# Fitting a nanobody to a SAM domain

A glutamate on a protein surface is comfortable in water, so a binder that covers it must replace the hydrogen bonds it takes away. This site, on a SAM domain-containing protein from Boreoeutheria, sets such a glutamate beside helices bearing hydrophobic and aromatic side chains. A nanobody has to accommodate both kinds of chemistry in a small space.

Target sequence: MPTRPASSPSPDGQDARRPRSRNPSTWTVEDVVWFVKDADPQALGPHVELFRKHEIDGNALLLLKSDMIMKYLGLKLGPALKLCYHIDKLKQAKF

Starting nanobody: QVQLVESGGGLVQPGRSLRLSCAASGYIIVLFLTAWYRQAPGKQRELVASIDSLGSTKYADSVKGRFTISRDNGKNTVYLQMNSLKPEDTAVYYCNVNNRKYWGQGTQVTVSS

Structure prediction before any mutation:
């Protein structure tokens, strides 16, 4: 069976890049990338490079609207609404 | 490949107005602090006006009441309306996004008789 390099692959529990805080206002761009991949790997995962390009950190993530997501992050309406759902859950959470 | 392109500068007489535009591509500027700076010959670059991600604005004392920063999020563009221009406003004006991280090439404003 092939072995994974210890320094490269993400761990099964997604612990390698998991945000250290549950407060999104403290998230770096890489924390946001982790959140997006975790929330919906199939629909959102292919688009994470655009989150890096636009430097979407936690504060920027909380300001995103569906029109921005579609125009700049390359998501069609369905995936954009799914991302907005996950962002809204973050805004409703207590930290 | 963030690009910031300023336009709207020129030569005008004192008391006249100009509107500067900064069109951004490759970056969502409404999510970040955006500002206009200016630099006169032989002087340091100085903050003129800024607008943050929440829409809060700040102005240098020398331009308060005369200049207005605004943005059009649909066009990914920030503006500087400059009224009652004075010779001391003569400078190259620079667009800045993300707290000094990204800069335009500048547009010359010259206020002279």
């Amino acid at each position: 069976m092939p072995t994974r390099p210890a320094s490269s692959p993400s761990p099964d529990g997604q612990d390698a890049r998991r945000p250290r805080s549950r407060n999104p206002s403290t998230w770096t761009v890489e924390d946001v990338v982790w959140f997006v991949k975790d929330a919906d790997p199939q629909a959102l995962g292919p688009h994470v490079e655009l989150f890096r390009k636009h430097e979407i950190d936690g504060n920027a993530l909380l300001l995103l609207k569906s029109d921005m997501i579609m125009k700049y992050l390359g998501l069609k309406l369905g995936p954009a609404l799914k991302l907005c759902y996950h962002i809204d859950k973050l805004k409703q959470a207590k930290f | 490949q963030v690009q910031l392109v300023e336009s709207g500068g020129g030569l005008v007489q004192p008391g006249r107005s100009l509107r500067l535009s900064c069109a951004a591509s490759g970056y969502i500027i409404v999510l970040f602090l955006t500002a206009w700076y200016r630099q006169a010959p032989g002087k340091q670059r100085e903050l003129v006006a800024s607008i943050d991600s929440l829409g809060s604005t700040k102005y240098a004392d020398s331009v308060k009441g005369r200049f207005t920063i605004s943005r059009d999020n649909g066009k990914n563009t920030v503006y500087l309306q400059m009224n009652s221009l004075k010779p001391e406003d003569t400078a190259v004006y620079y667009c800045n996004v993300n707290n000094r991280k990204y800069w335009g090439q500048g547009t010359q404003v010259t206020v002279s008789s």

Every structure and outcome here is a model's prediction, not an experimental result. Numbering runs sequentially along each chain, without an antibody scheme. Each variant is built on and compared with the incumbent, the best design so far.

## 1. Lys101 to His

Computed against the starting design, Lys101 to His in CDR3 is strongly negative for binding. The lysine forms a salt bridge with target Glu55, whereas the variant has no reliable placement. Histidine, shorter and mostly neutral, probably cannot maintain that pairing.

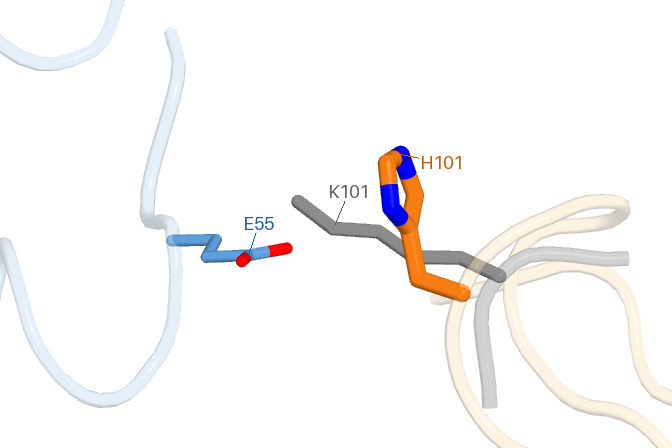
Lys101 to His, laid onto the earlier pose near Glu55, with the old side chain gray, the new one orange and target residues blue. These views use one predicted model apiece and draw its polar contacts as dashes; the text counts only contacts that most of the models share.

## 2. Leu31 to Ile

The model says Leu31 to Ile in CDR1 greatly weakens the interface. Leucine rests against target Ala60 and Leu63, while the isoleucine variant cannot be docked with confidence. Branching closer to the backbone may fit poorly in this version of the loop.

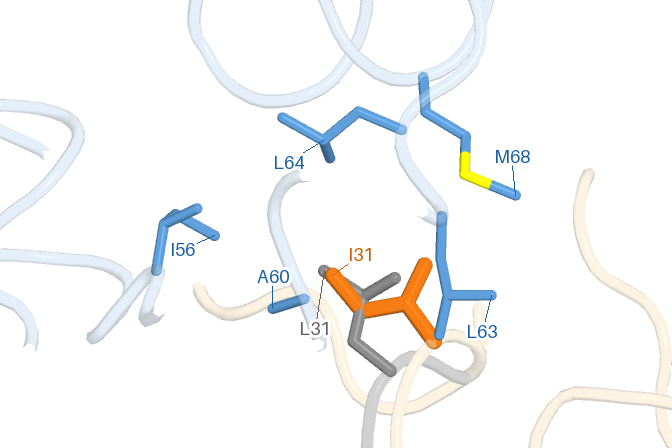
Leu31 to Ile near target Ala60, Leu63, Leu64 and Met68.

## 3. Phe32 to Tyr

With Phe32 to Tyr in CDR1, predicted binding appears diminished. The phenylalanine ring lies against target Glu55 and Ala60, and the variant's position is uncertain. The added hydroxyl may make the side chain too long for this space.

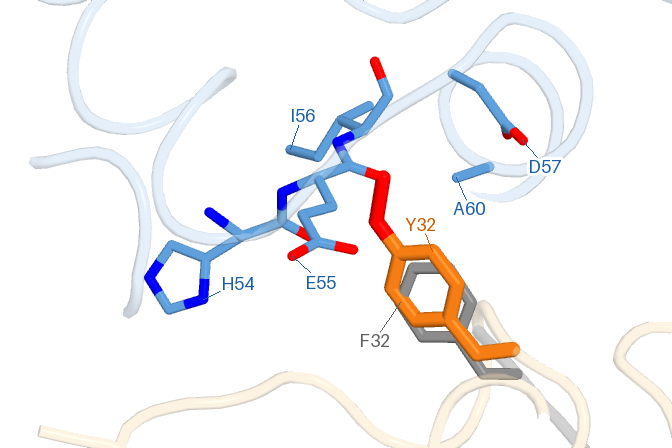
Phe32 to Tyr near target His54, Glu55 and Ala60.

## 4. Tyr102 to Arg

Tyr102 to Arg in CDR3 computes as negative for binding. Tyrosine both leans on target Glu55 and hydrogen-bonds to it, and no dependable pose emerges with arginine. A complementary charge apparently cannot substitute for a well-placed ring and hydroxyl.

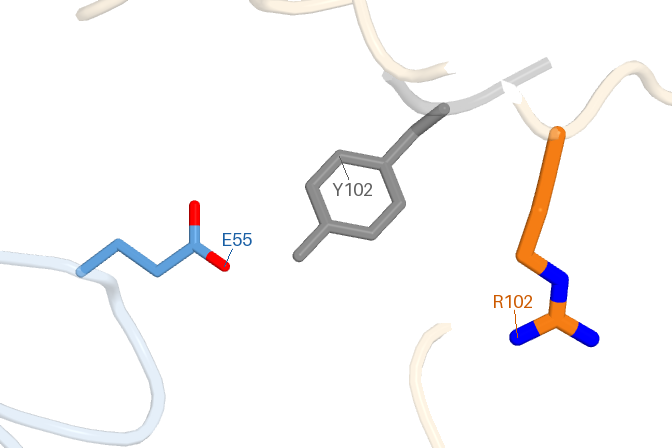
Tyr102 to Arg, laid onto the earlier pose near target Glu55.

## 5. Ile28 to Val

According to the model, Ile28 to Val in CDR1 weakens the interface severely. Isoleucine nestles against target His54 and Tyr72 and makes a backbone hydrogen bond to that histidine. Valine is just one carbon smaller, yet its variant finds no convincing pose.

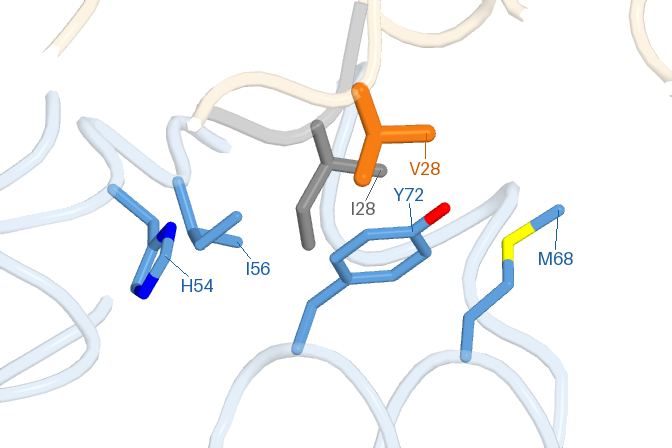
Ile28 to Val near target His54, Met68 and Tyr72.

## 6. Ile28 to Asp, Asn98 to Asp, Tyr102 to Thr

With Ile28 to Asp, Asn98 to Asp and Tyr102 to Thr together, modelled binding appears greatly diminished. The variant cannot be placed reliably. It puts a charge where Ile28 meets target His54 and Tyr72, and alters Asn98 and Tyr102, both CDR3 hydrogen-bond partners of target Glu55. Any of these could be responsible.

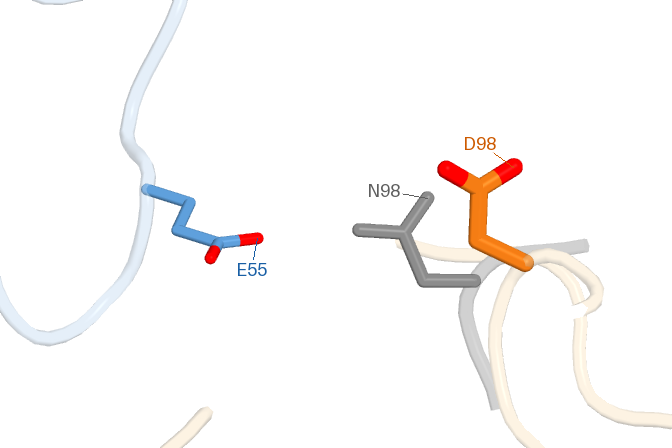
Asn98 to Asp, laid onto the earlier pose near target Glu55.

## 7. Tyr27 to Gln

Against the incumbent, Tyr27 to Gln in CDR1 is computed to be negative for binding. Tyrosine covers target His54 and Glu55 and hydrogen-bonds to the glutamate, while the variant's docking is uncertain. Glutamine can also donate a hydrogen bond, which suggests that the broad ring matters.

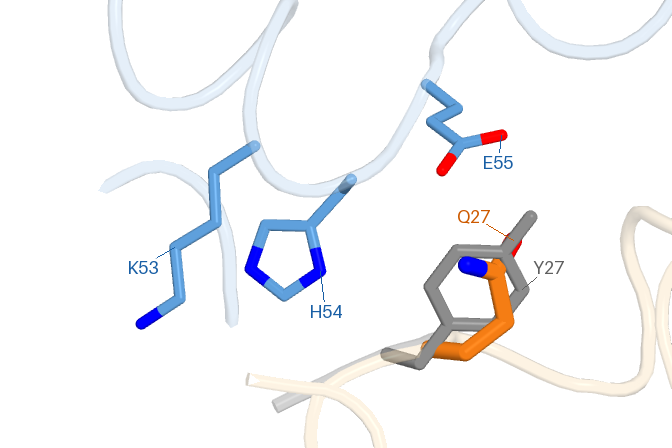
Tyr27 to Gln near target Lys53, His54 and Glu55.

## 8. Tyr27 to Lys, Ile28 to Leu, Tyr102 to Phe

The model says Tyr27 to Lys, Ile28 to Leu and Tyr102 to Phe jointly weaken the interface a great deal. No trustworthy pose remains. The hydroxyls that bond to target Glu55 are gone, and the side chain against target His54 and Tyr72 is reshaped, so the causes cannot be separated.

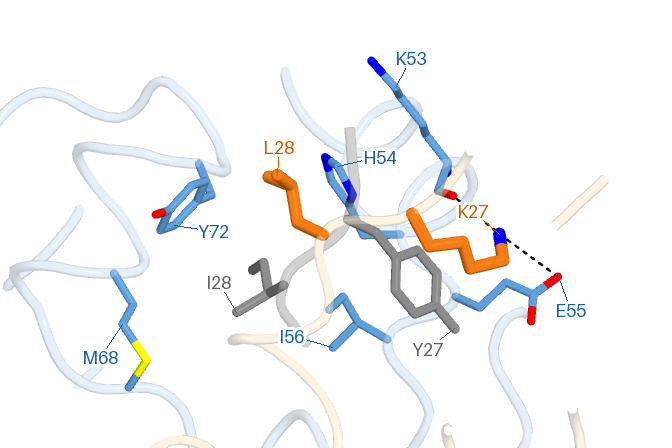
Tyr27 to Lys and Ile28 to Leu near target His54, Glu55 and Tyr72.

## 9. Leu54 to Met

With the nanobody's Leu54 to Met in CDR2, predicted binding appears essentially unaffected. Both side chains only graze target Leu63, so there is probably little to gain or lose. The starting design remains the incumbent.

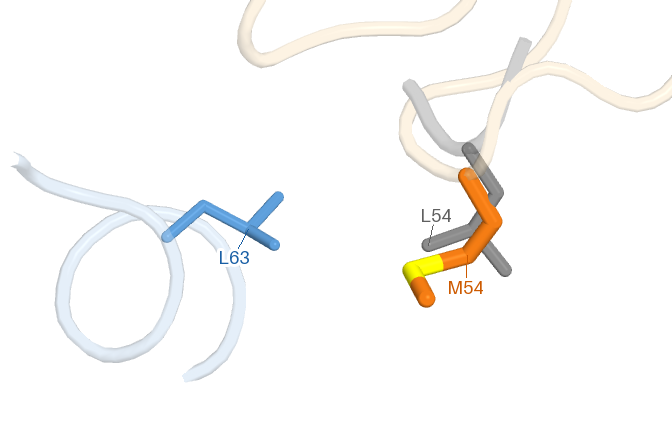
Leu54 to Met beside target Leu63.

## 10. Gly26 to Asn

Gly26 to Asn in CDR1 computes as positive for binding. Glycine only skims target Lys53 and His54. Asparagine rests against that lysine and hydrogen-bonds to it, plausibly making use of an idle edge of the interface. This variant becomes the incumbent.

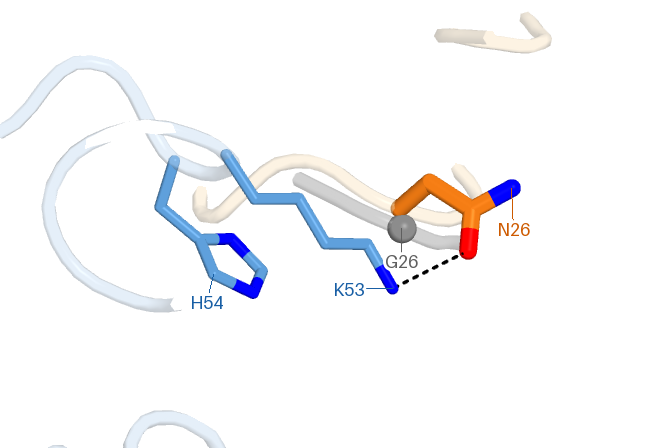
Gly26 to Asn near target Lys53 and His54.

## 11. Leu31 to Val, Phe32 to Leu, Ser53 to Gly

In the model, Leu31 to Val, Phe32 to Leu and the CDR2 replacement Ser53 to Gly weaken the interface sharply. In the incumbent, Leu31 meets target Ala60 and Leu63, Phe32 meets target Glu55, and Ser53 brushes target Leu63. Shrinking them all may leave too little surface to seat the nanobody, whose position becomes uncertain.

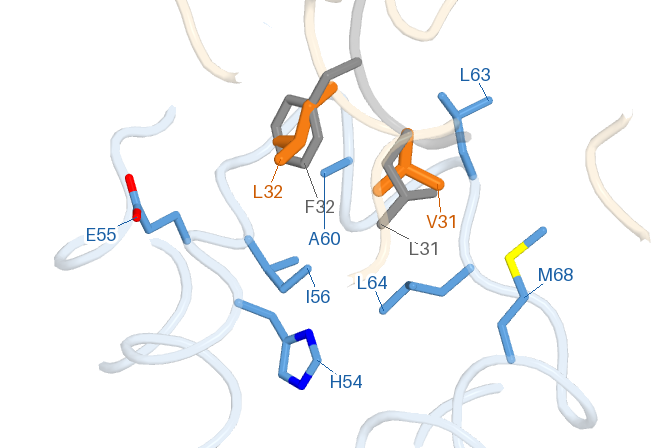
Leu31 to Val and Phe32 to Leu near target Glu55, Ala60 and Leu63.

## 12. Phe32 to His

With Phe32 to His, computed binding appears enhanced. Histidine keeps the ring contact with target Glu55 and adds a hydrogen bond to the backbone of target His54. Tyrosine is polar too, so the advantage probably lies in having a polar atom within a compact ring. His32 joins Asn26 in the incumbent.

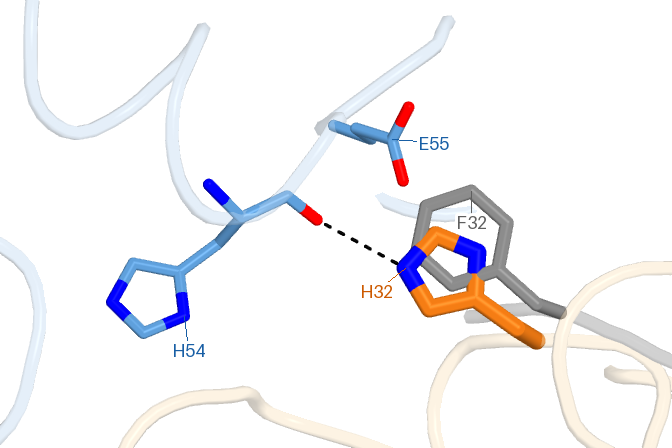
Phe32 to His near target His54 and Glu55, with the old binder laid onto the new pose.

## 13. Asn98 to Asp

Computed on its own, Asn98 to Asp is strongly negative for binding. Asparagine's amide hydrogen-bonds to target Glu55, while aspartate puts a negative charge beside it. The shapes are nearly identical, so repulsion and the lost donor are the likely causes.

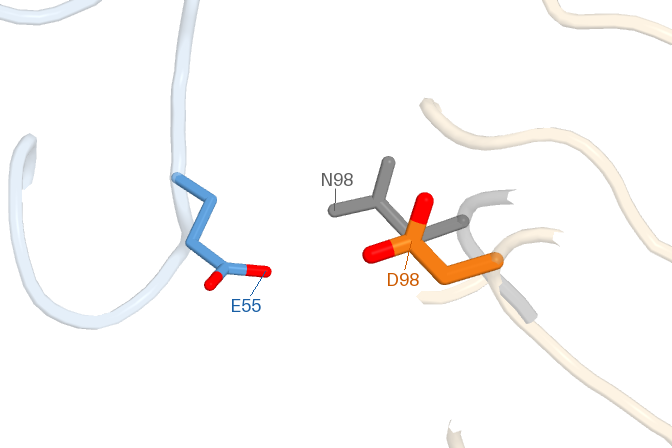
Asn98 to Asp beside target Glu55.

## 14. Leu31 to Ile, Leu33 to Pro, Ser53 to Ala

The model says Leu31 to Ile, Leu33 to Pro and Ser53 to Ala together strengthen the interface. Leu31 by now touches target Ala60, Leu63 and Met68; isoleucine keeps these and adds target Leu64. The nanobody's framework Asn73 also comes to rest on target Met68. Position 33 in CDR1 has no lasting target contact either way, and position 53 still just brushes target Asn59 and Leu63.

Ile31 alone fared very poorly in the starting design, so its value seems to depend on its surroundings. Proline may help by stiffening the loop, but no replacement can be credited individually. All three enter the incumbent.

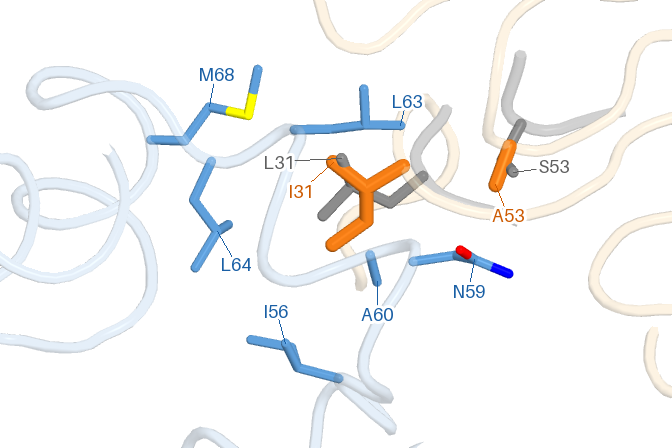
Leu31 to Ile and Ser53 to Ala near target Asn59, Ala60, Leu63, Leu64 and Met68.

## 15. Ile28 to Val

With Ile28 to Val in this newer background, predicted binding again appears greatly diminished. Valine retains the backbone hydrogen bond to target His54 and the contacts with target His54 and Tyr72. The framework even gains backbone hydrogen bonds, from Gly74 to target Lys71 and Tyr72 and from Asn76 to target Tyr72. These contacts do not explain the loss.

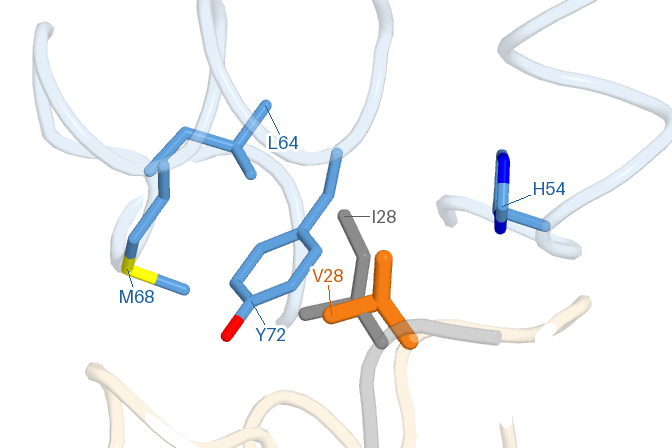
Ile28 to Val near target His54, Leu64, Met68 and Tyr72.

## 16. Tyr27 to Gly

Tyr27 to Gly computes as strongly negative for binding. Removing the side chain takes away the ring over target His54 and Glu55 and the hydrogen bond to the glutamate, and leaves no credible pose. Glycine may also loosen CDR1.

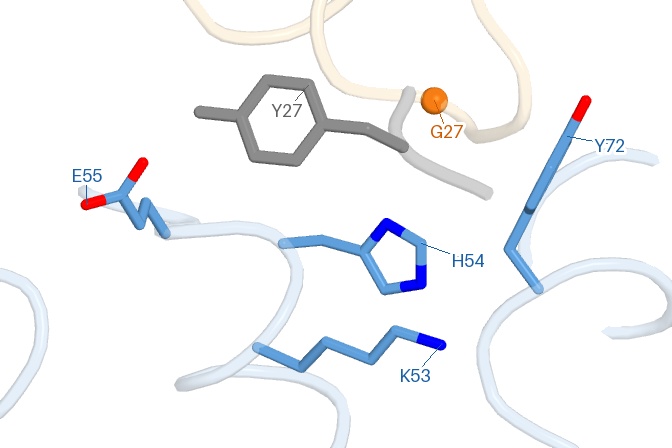
Tyr27 to Gly, laid onto the earlier pose near target His54 and Glu55.

## 17. Ile28 to Leu

The model says Ile28 to Leu weakens the interface. Leucine keeps the backbone hydrogen bond to target His54 and the contact with target Tyr72, but no longer sits against the histidine. The nanobody's Gly74 gains backbone hydrogen bonds to target Lys71 and Tyr72, apparently without compensating. Taken with valine, this suggests that both length and branching matter here.

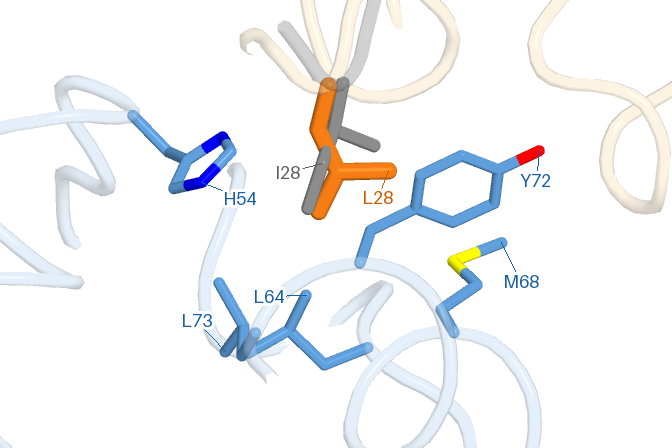
Ile28 to Leu near target His54, Met68 and Tyr72.

## What this target wants

The best design is variant 14, which carries Asn26, Ile31, His32, Pro33 and Ala53. Its predicted binding is far better than the starting design's, and its interface is modelled with confidence.

Final nanobody: QVQLVESGGGLVQPGRSLRLSCAASNYIIVIHPTAWYRQAPGKQRELVASIDALGSTKYADSVKGRFTISRDNGKNTVYLQMNSLKPEDTAVYYCNVNNRKYWGQGTQVTVSS

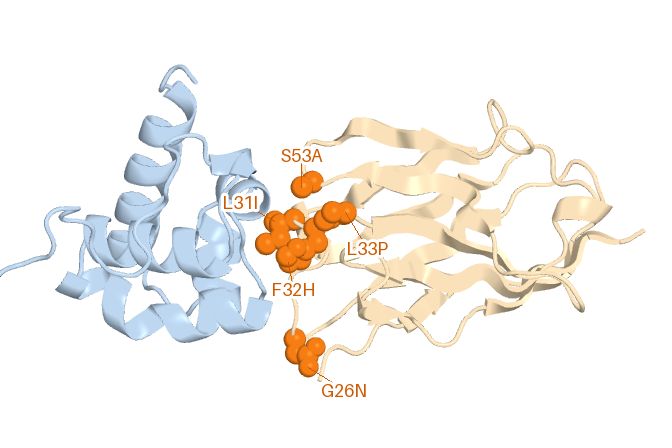
The final complex, with the target pale blue, the nanobody pale orange and side chains that differ from the start as orange spheres.

The predictions favor surrounding target Glu55 with hydrogen-bond donors and a positive charge: the nanobody's Tyr27, Asn98, Lys101 and Tyr102. A compact polar ring, His32, suits the spot between that glutamate and the backbone of target His54.

On the helices, they favor closely fitted hydrophobic side chains. The nanobody's Ile28 lies against target His54 and Tyr72, and Ile31, in the company of Pro33 and Ala53, meets target Ala60, Leu63, Leu64 and Met68. At the edges, its Val30 and Asn73 touch target Met68, and Asn76 hydrogen-bonds to target Tyr72. Asn26 helps when introduced, although its bond to target Lys53 is not among the final design's main contacts.

The predictions argue against an acid near target Glu55, against giving up the nanobody's Lys101 or either interface tyrosine, and against a larger ring at position 32. They also warn against treating isoleucine, leucine and valine as interchangeable, especially at position 28.